# Binding Restriction of Telomere Capping Protein 4, One Mutation at a Time

The target is Restriction of telomere capping protein 4, from Sordariales; the sequence shown may be one domain of it.

Target sequence: MCNEEVDQSLLDEFRKRHPTTTWRQQQTFCTQHKRAKAIAVWKERKYPSIDWKALDARVSRQSSFLRRILNGGKSHFRDVFGERVKEAGRDRTVRRAEEYMVPGYYGGRGLRAMSDKIVDDLSSALRERSVDDELVSAARGVGAYVQSVLVPELAVRLIMEDMDVGAVQARRIMEESMWLGELLNEELDDVVLGDDEGDEEKHDDFGLPGEDGEGSSSDSSLSDIESP

Starting binder design: ENPKIKRLKREIRRIRRMIRLQKKLIAKHIAGGGGDPEELQELLRQLPELEEELEELEEELEEEEEEEERARGFYYRRRRRLRRP

Here is the predicted structure of the unmutated complex.
């Protein structure tokens, strides 16, 4: 059963369609319920439909900004990351700190796409800094720096473009939308598989009809949230 | 569902992404005809620590999932005894 409170009418409808409920069916219901709530919030907050095909080009247009950060420019996320690295060196249990996990509503899918493109575009600068910048090399590799510093800085810029807001508001939006992105824009590796009725495609009972597919193979899919 | 398992899965995903990016960067260095050998050595030095951390987290997750399975079986058996004379 979910730990969240559930709309009783939704639960009753689920039980009618599944008169005998397995543990896996209960988990599927909880997931569908969480996704339906997230989609409603996404629409209420008017977050954009993401054009995933254009994302690489958008990232490339931010390359000089990202290079400035790599070359010593000030960065909020670098400062945060630096403090976490210091804490890890003093206390090995700090590793589980609530570090930023995904770039707002872009989710794990966005994290992977942005990270890949950043490494593609800035590989030589990253390699150079890995030798002479303690933060680029210190926190278990260059990948940590990319995920914890460059991706969030990039995502703030993309959110500024998406929602026509300044950097302060964009950072706030990124923080507020992280749970939405994590749930709705999953990286393929994060998809749950193996349910008897588990269908990584849409469940037609609780969400938007037909267009937004779950984070399964058929739906590369959260492109369906884009502004069509 | 179990908060500890949920946290472990998130950490594992994070480490896997870091390893993948590190390997990508190494591959680009080699494919580019090599640059400064010091850069490659630094990238290679970090990878085993990441892979060891991933292995430790995966073992920890497996242990937690087995423990949750036992607790669920224990809880199920207790409810059956309470419900049947």
């Amino acid at each position: 059963m979910c730990n969240e409170e559930v709309d009783q009418s939704l639960l009753d409808e689920f039980r009618k369609r599944h008169p005998t409920t397995t543990w896996r069916q209960q988990q599927t219901f909880c997931t569908q319920h969480k996704r339906a709530k997230a989609i409603a919030v996404w629409k209420e907050r008017k977050y954009p439909s993401i054009d995933w095909k254009a994302l690489d080009a958008r990232v490339s247009r931010q390359s000089s900004f990202l290079r400035r950060i790599l070359n010593g420019g000030k960065s909020h996320f670098r400062d945060v990351f630096g403090e976490r690295v210091k804490e890890a060196g003093r206390d090995r249990t700090v590793r589980r700190a609530e570090e930023y996990m995904v770039p707002g509503y872009y989710g794990g899918r966005g994290l992977r796409a942005m990270s890949d493109k950043i490494v593609d575009d800035l590989s030589s600068a990253l390699r150079e800094r890995s030798v002479d910048d303690e933060l680029v090399s210190a926190a278990r590799g260059v990948g940590a720096y990319v995920q914890s510093v460059l991706v969030p800085e990039l995502a703030v810029r993309l959110i500024m473009e998406d929602m026509d807001v300044g950097a302060v508001q964009a950072r706030r939006i990124m923080e507020e939308s992280m749970w939405l992105g994590e749930l709705l824009n999953e990286e393929l590796d994060d998809v749950v598989l193996g349910d008897d009725e588990g269908d990584e495609e849409k469940h037609d009972d609780f969400g938007l009809p037909g267009e937004d597919g779950e984070g399964s193979s058929s739906d590369s899919s959260l492109s369906d949230i884009e502004s069509p | 569902e179990n908060p500890k398992i949920k946290r472990l899965k998130r950490e594992i995903r994070r480490i896997r992404r870091m390893i993948r990016l590190q390997k990508k960067l190494i591959a680009k260095h080699i494919a580019g005809g090599g640059g400064d050998p010091e850069e490659l050595q630094e990238l290679l030095r970090q990878l085993p620590e990441l892979e060891e951390e991933l292995e430790e987290l995966e073992e920890e997750l497996e242990e937690e999932e087995e423990e949750e399975e036992r607790a669920r079986g224990f809880y199920y058996r207790r409810r059956r005894r309470l419900r049947r004379p």

All structures here are computed, and every effect on binding is a prediction, not a measurement.

## Step 1: E to L at position 1, E to Q at position 11, E to K at position 39

If I introduce E to L at position 1, E to Q at position 11 and E to K at position 39, does predicted binding go down?

Result: No, it is predicted to hold steady, so the starting design stays the best so far.

On binder helix 2, E39 pairs with target R127 and rests on V131. K39 loses that salt bridge but touches target E128 and V131. On helix 1, the Q11 side chain gains a hydrogen bond to the backbone of target R96, while L1 makes only slight contact. The pose shifts, so these gains and losses may simply offset each other.

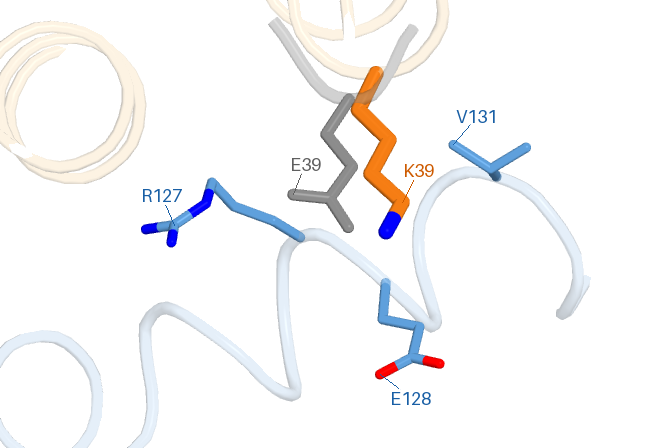
E to K at position 39, with target R127, E128 and V131; the old side chain is gray, the new one orange and the target's residues blue. The close-ups each come from a single predicted structure, whose polar contacts are dashed; some don't hold up in repeat predictions, and the text doesn't count them.

## Step 2: R to A at position 10, K to M at position 24, L to A at position 57

Where does the variant with R to A at position 10, K to M at position 24 and L to A at position 57 land relative to the best design so far?

Result: On par, by prediction; nothing is carried forward.

A10 gives up the salt bridge R10 makes with target E182. M24 loses the one K24 makes with target D120, yet still packs against D116 and V119. A57 loses a marginal contact. Methionine is uncharged but long and greasy, which probably explains why it keeps its place beside V119.

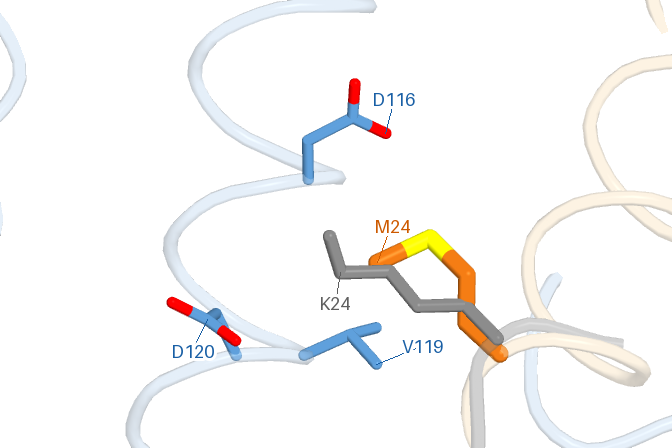
K to M at position 24, with target D116, V119 and D120.

## Step 3: R to K at position 10, R to N at position 20, L to V at position 57

Does combining R to K at position 10, R to N at position 20 and L to V at position 57 leave predicted binding intact?

Result: Yes, essentially untouched, and the best design so far is unchanged.

K10 keeps the salt bridge with target E182 and adds contact with Y100, as expected when one positive charge replaces another. R20 sits in helix 1, paired with target D116 but also close to R112, a like charge. The shorter, neutral N20 loses both contacts. V57 now packs on target R96. The pose shifts, so no single change explains the tie.

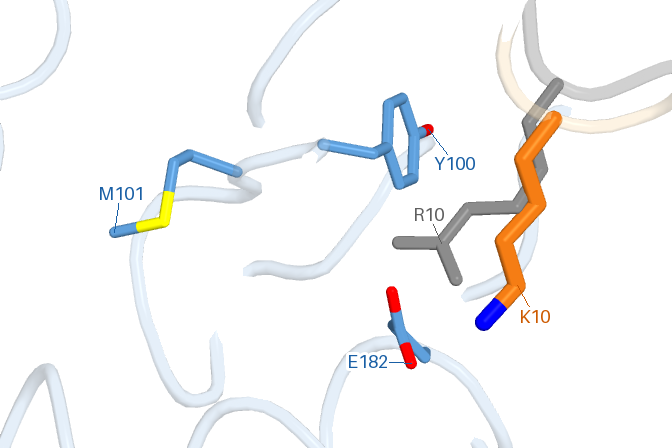
R to K at position 10, with target Y100, M101 and E182.

## Step 4: R to F at position 14, K to M at position 24, E to D at position 53

If I introduce R to F at position 14, K to M at position 24 and E to D at position 53, does predicted binding go down?

Result: No, it is predicted to go up. This is the new best design, and all three mutations are carried forward.

R14, in helix 1, hydrogen-bonds to target S148 and, through its own backbone, to Q147. F14 keeps the backbone bond and packs on target Y100, A144 and Q147. M24 again trades the D120 salt bridge for packing alone, while D53 loses E53's salt bridges with target R95 and R140. The aromatic ring probably suits the surface around Y100 and A144, but the three mutations came together, so the credit is shared.

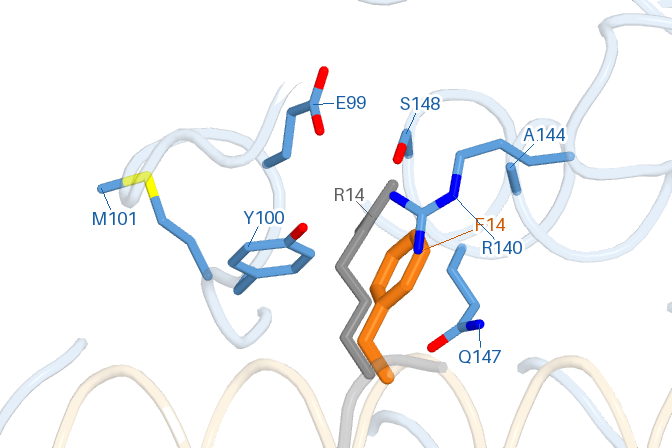
R to F at position 14, with target E99, Y100, M101, R140, A144, Q147 and S148.

## Step 5: E to I at position 11, R to K at position 72

Where does the variant with E to I at position 11 and R to K at position 72 land relative to the best design so far?

Result: On par, by prediction; neither mutation is kept.

In helix 1, E11 forms a salt bridge with target R95 and also touches Y100. I11 cannot pair with a charge, but it still packs on R95, and neighboring I15 picks up target V94. K72, in helix 2, rests on target W23 just as R72 does. The new greasy contact may make up for the lost charge pair.

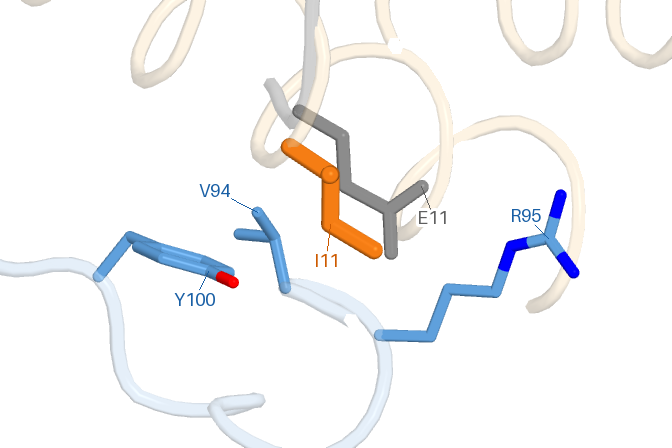
E to I at position 11, with target V94, R95 and Y100.

## Step 6: E to D at position 1, R to Q at position 20

Does adding E to D at position 1 and R to Q at position 20 leave predicted binding intact?

Result: Yes, essentially untouched, and the best design so far stands.

D1, in the binder's leading loop, gains a salt bridge with target K34. Q20 loses R20's salt bridge with target D116, along with its contact with R112. Binder R17 moves in on R112 and hydrogen-bonds to target S115, while R13 stops packing on D190. R20 was already near a like charge, so losing it may cost little.

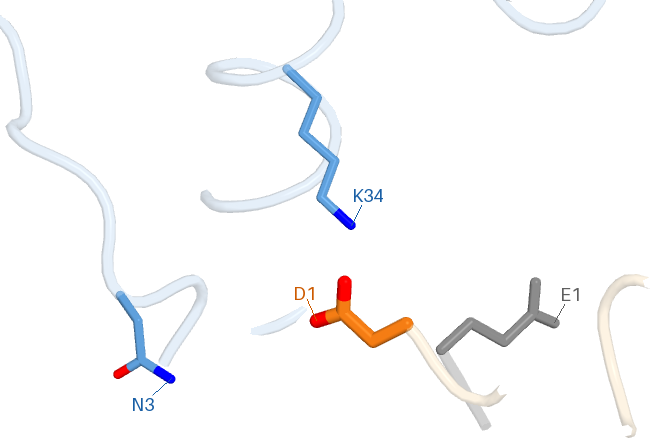
E to D at position 1, with target N3 and K34.

## Step 7: K to A at position 9, R to K at position 13

If I introduce K to A at position 9 and R to K at position 13, does predicted binding go down?

Result: No, it is predicted to hold steady; the best design so far is unchanged.

Both positions lie near the start of helix 1. K9 only grazes target G194 and D195, and A9 touches nothing. R13 pairs with target D190, but K13 makes no steady contact despite having the same charge. The pose shifts as well. That the ranking survives suggests this edge of the interface contributes modestly.

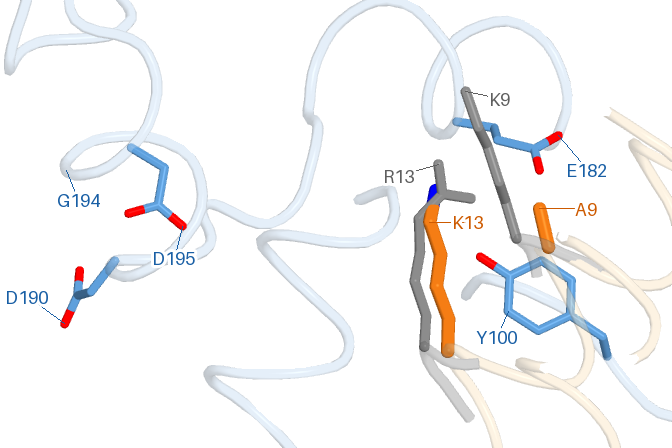
K to A at position 9 and R to K at position 13, with target Y100, E182, D190, G194 and D195.

## Step 8: E to K at position 39, L to V at position 57

Where does the variant with E to K at position 39 and L to V at position 57 land relative to the best design so far?

Result: On par, by prediction, so neither mutation is carried forward.

K39 again gives up the salt bridge with target R127 and keeps its packing on V131. Binder H29 now hydrogen-bonds to R127. V57, smaller than L57, loses contact with target R95. The new bond from H29 may partly cover for the missing charge pair.

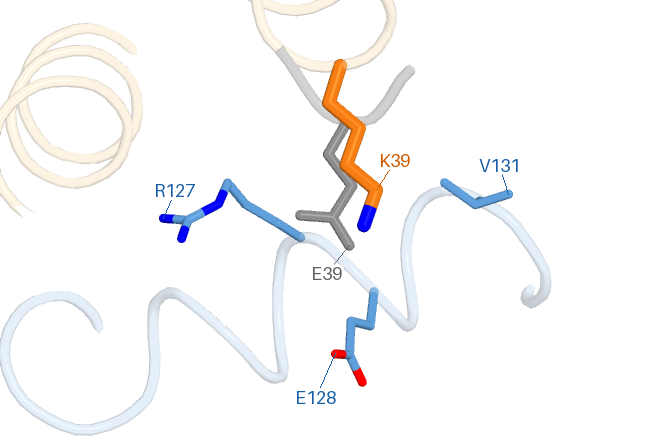
E to K at position 39, with target R127, E128 and V131.

## Step 9: M to A at position 18, H to N at position 29

Does pairing M to A at position 18 with H to N at position 29 leave predicted binding intact?

Result: Yes, and it is predicted to improve it. This becomes the new best design, with both mutations carried forward.

M18, in the middle of helix 1, packs on target R140, G143 and A144; A18 touches only G143. Nearby, I15 now packs on R140, and the Q22 side chain hydrogen-bonds to the backbone of target V142. N29 keeps H29's contact with R127. A small side chain probably fits well against glycine, though the two mutations are not separated here.

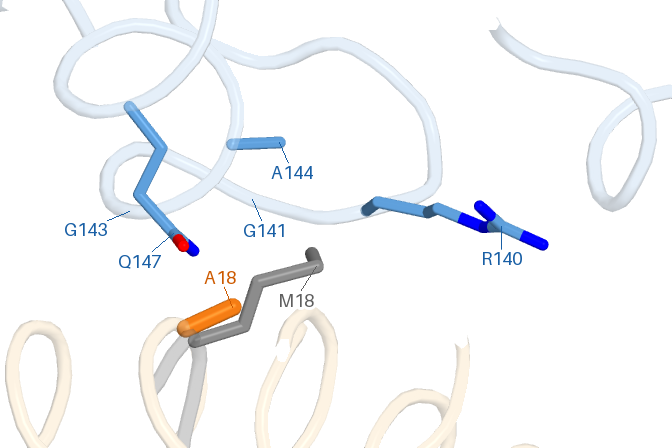
M to A at position 18, with target R140, G141, G143, A144 and Q147.

## Step 10: K to R at position 23, A to K at position 27, G to D at position 32

If I introduce K to R at position 23, A to K at position 27 and G to D at position 32, does predicted binding go down?

Result: No, it is predicted to hold steady, and the best design so far remains.

Positions 23 and 27 make no steady contact with the target before or after. D32, near the end of helix 1, gains a salt bridge with target R127. Since E39 already pairs with R127, a second acid there may add little.

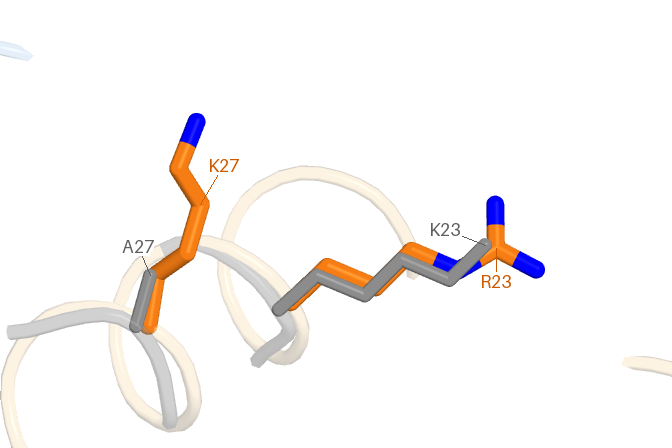
K to R at position 23 and A to K at position 27, with no target residue close enough to be drawn.

## Step 11: D to Q at position 53, E to L at position 56

Where does the variant with D to Q at position 53 and E to L at position 56 land relative to the best design so far?

Result: On par, by prediction; nothing changes in the best design.

D53, in helix 2, now pairs with target R92. Q53 swaps that salt bridge for a hydrogen bond to target R140. Position 56 is free of steady contacts with either residue. The pose shifts, and one polar contact seems to stand in for another.

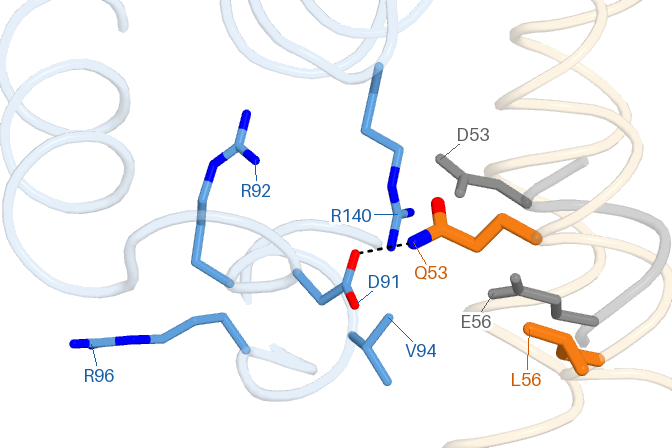
D to Q at position 53 and E to L at position 56, with target D91, R92, V94, R96 and R140.

## Step 12: A to R at position 18, R to I at position 78, R to F at position 79

Does the set A to R at position 18, R to I at position 78 and R to F at position 79 leave predicted binding intact?

Result: No, it is predicted to impair binding severely. The best design so far is kept.

R18 hydrogen-bonds to the backbone of target R140 and packs on G143 and A144, so it gains contacts. Yet the pose shifts, F14 loses A144 and its backbone bond to Q147, and I15 loses R140. Positions 78 and 79, in helix 3, touch nothing. Arginine's bulk probably disturbs the close fit at position 18, though the other two changes are not ruled out.

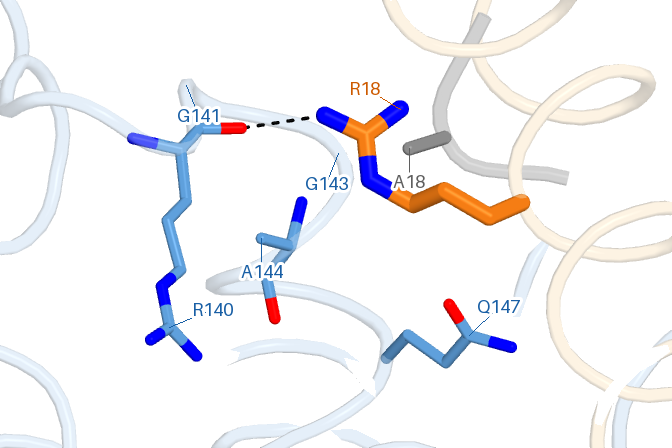
A to R at position 18, with target R140, G141, G143, A144 and Q147.

## Step 13: R to K at position 13, E to F at position 49

If I introduce R to K at position 13 and E to F at position 49, does predicted binding go down?

Result: No, it is predicted to hold steady, and neither mutation is kept.

K13 once more loses the salt bridge with target D190, plus packing on L193. In helix 2, E49 pairs with target R92; F49 loses that charge pair but packs on the same residue. The pose shifts and F14 leaves Y100. The contacts lean toward a loss, so they don't explain the tie.

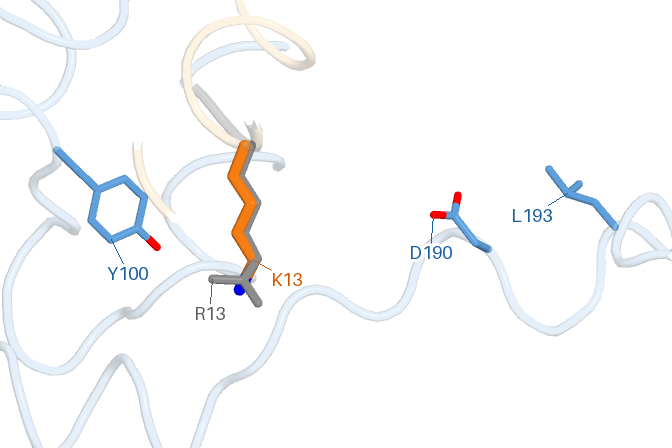
R to K at position 13, with target Y100, D190 and L193.

## Step 14: M to K at position 24, R to K at position 77, R to A at position 81

Where does the variant with M to K at position 24, R to K at position 77 and R to A at position 81 land relative to the best design so far?

Result: On par, by prediction; M24 stays in the best design.

K24 restores the salt bridge with target D120 while still packing on D116 and V119. Positions 77 and 81 touch nothing. Packing common to both side chains may matter more here than the added charge pair.

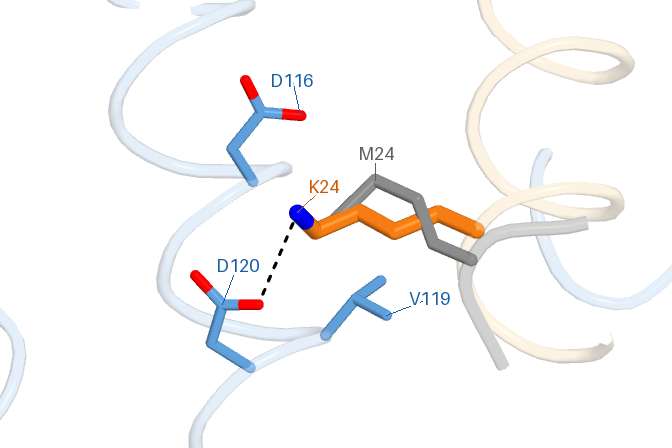
M to K at position 24, with target D116, V119 and D120.

## Step 15: R to M at position 17, D to L at position 53, R to L at position 78

Does the trio R to M at position 17, D to L at position 53 and R to L at position 78 leave predicted binding intact?

Result: Yes, essentially untouched, and the best design so far holds its place.

R17, in helix 1, forms salt bridges with target E187 and D190. M17 drops them and packs on R112, S115 and Q147 instead. L53 trades its pairing with R92 for packing on R140, and L78 touches nothing. New packing may offset the lost charge pairs.

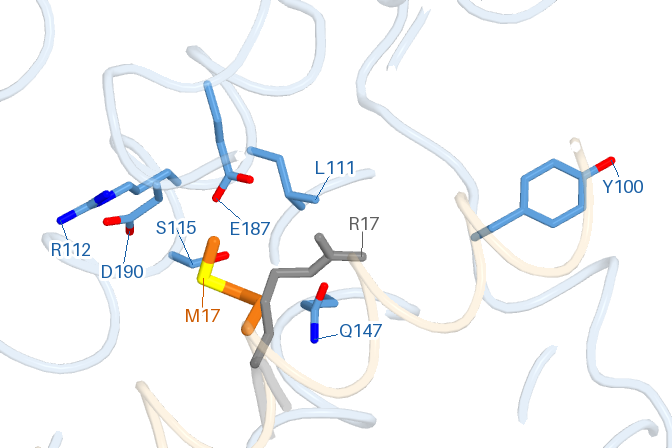
R to M at position 17, with target Y100, L111, R112, S115, Q147, E187 and D190.

## Step 16: A to V at position 18, L to M at position 43, R to L at position 78

If I introduce A to V at position 18, L to M at position 43 and R to L at position 78, does predicted binding go down?

Result: Yes, it is predicted to drop, and the best design so far is retained.

V18 packs on target G143 and A144, one residue more than A18. But the Q22 and Q46 side chains lose their hydrogen bonds to the backbones of target V142 and S137, and R13 leaves L193. M43 still packs on R127. Valine's extra bulk may crowd this spot, though L to M at position 43 could contribute.

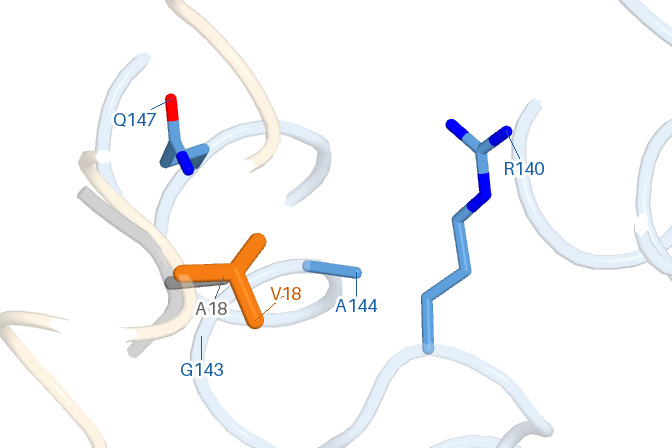
A to V at position 18, with target R140, G143, A144 and Q147.

## The best design overall

The best design is the one from step 9. It carries F14, A18, M24, N29 and D53, and is predicted to bind better than the start.

Final design: ENPKIKRLKREIRFIRRAIRLQKMLIAKNIAGGGGDPEELQELLRQLPELEEDLEELEEELEEEEEEEERARGFYYRRRRRLRRP

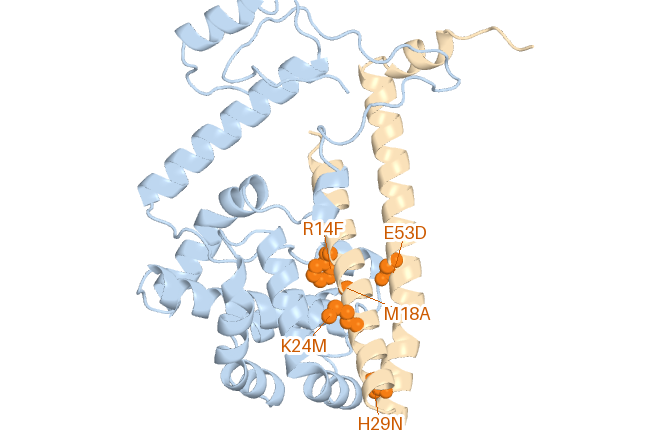
The whole final complex, with the target pale blue, the binder pale orange and the side chains that differ from the start shown as orange spheres.

## What this target wants from a binder

The predictions favor a helix 1 that lies along the target with a mostly greasy center. L21 and L25 pack around target V119, V142 and V146, and position 24 accepts either methionine or lysine. At position 14, they favor an aromatic side chain near Y100, A144 and Q147, though that gain came with two other mutations.

Position 18 calls for something small against G143. Alanine arrived in an improved design, while valine and arginine both came with predicted losses, so bulk there is best avoided. Each of those results involved other mutations too, so the lesson is strong but not isolated.

Around the rim, charges complement the target: basic R10, R13, R17 and K28 face its acids, while acidic E39, E49 and D53 face R127 and R92. Most of these proved replaceable in the predictions, singly or in small groups, so a lone rim salt bridge is a weak reason to choose a mutation. More contacts are not a reliable guide either: both bulky replacements at position 18 gained contacts there and still ranked lower. The predictions favor protecting the fit of helix 1 first, then tuning the charges around it.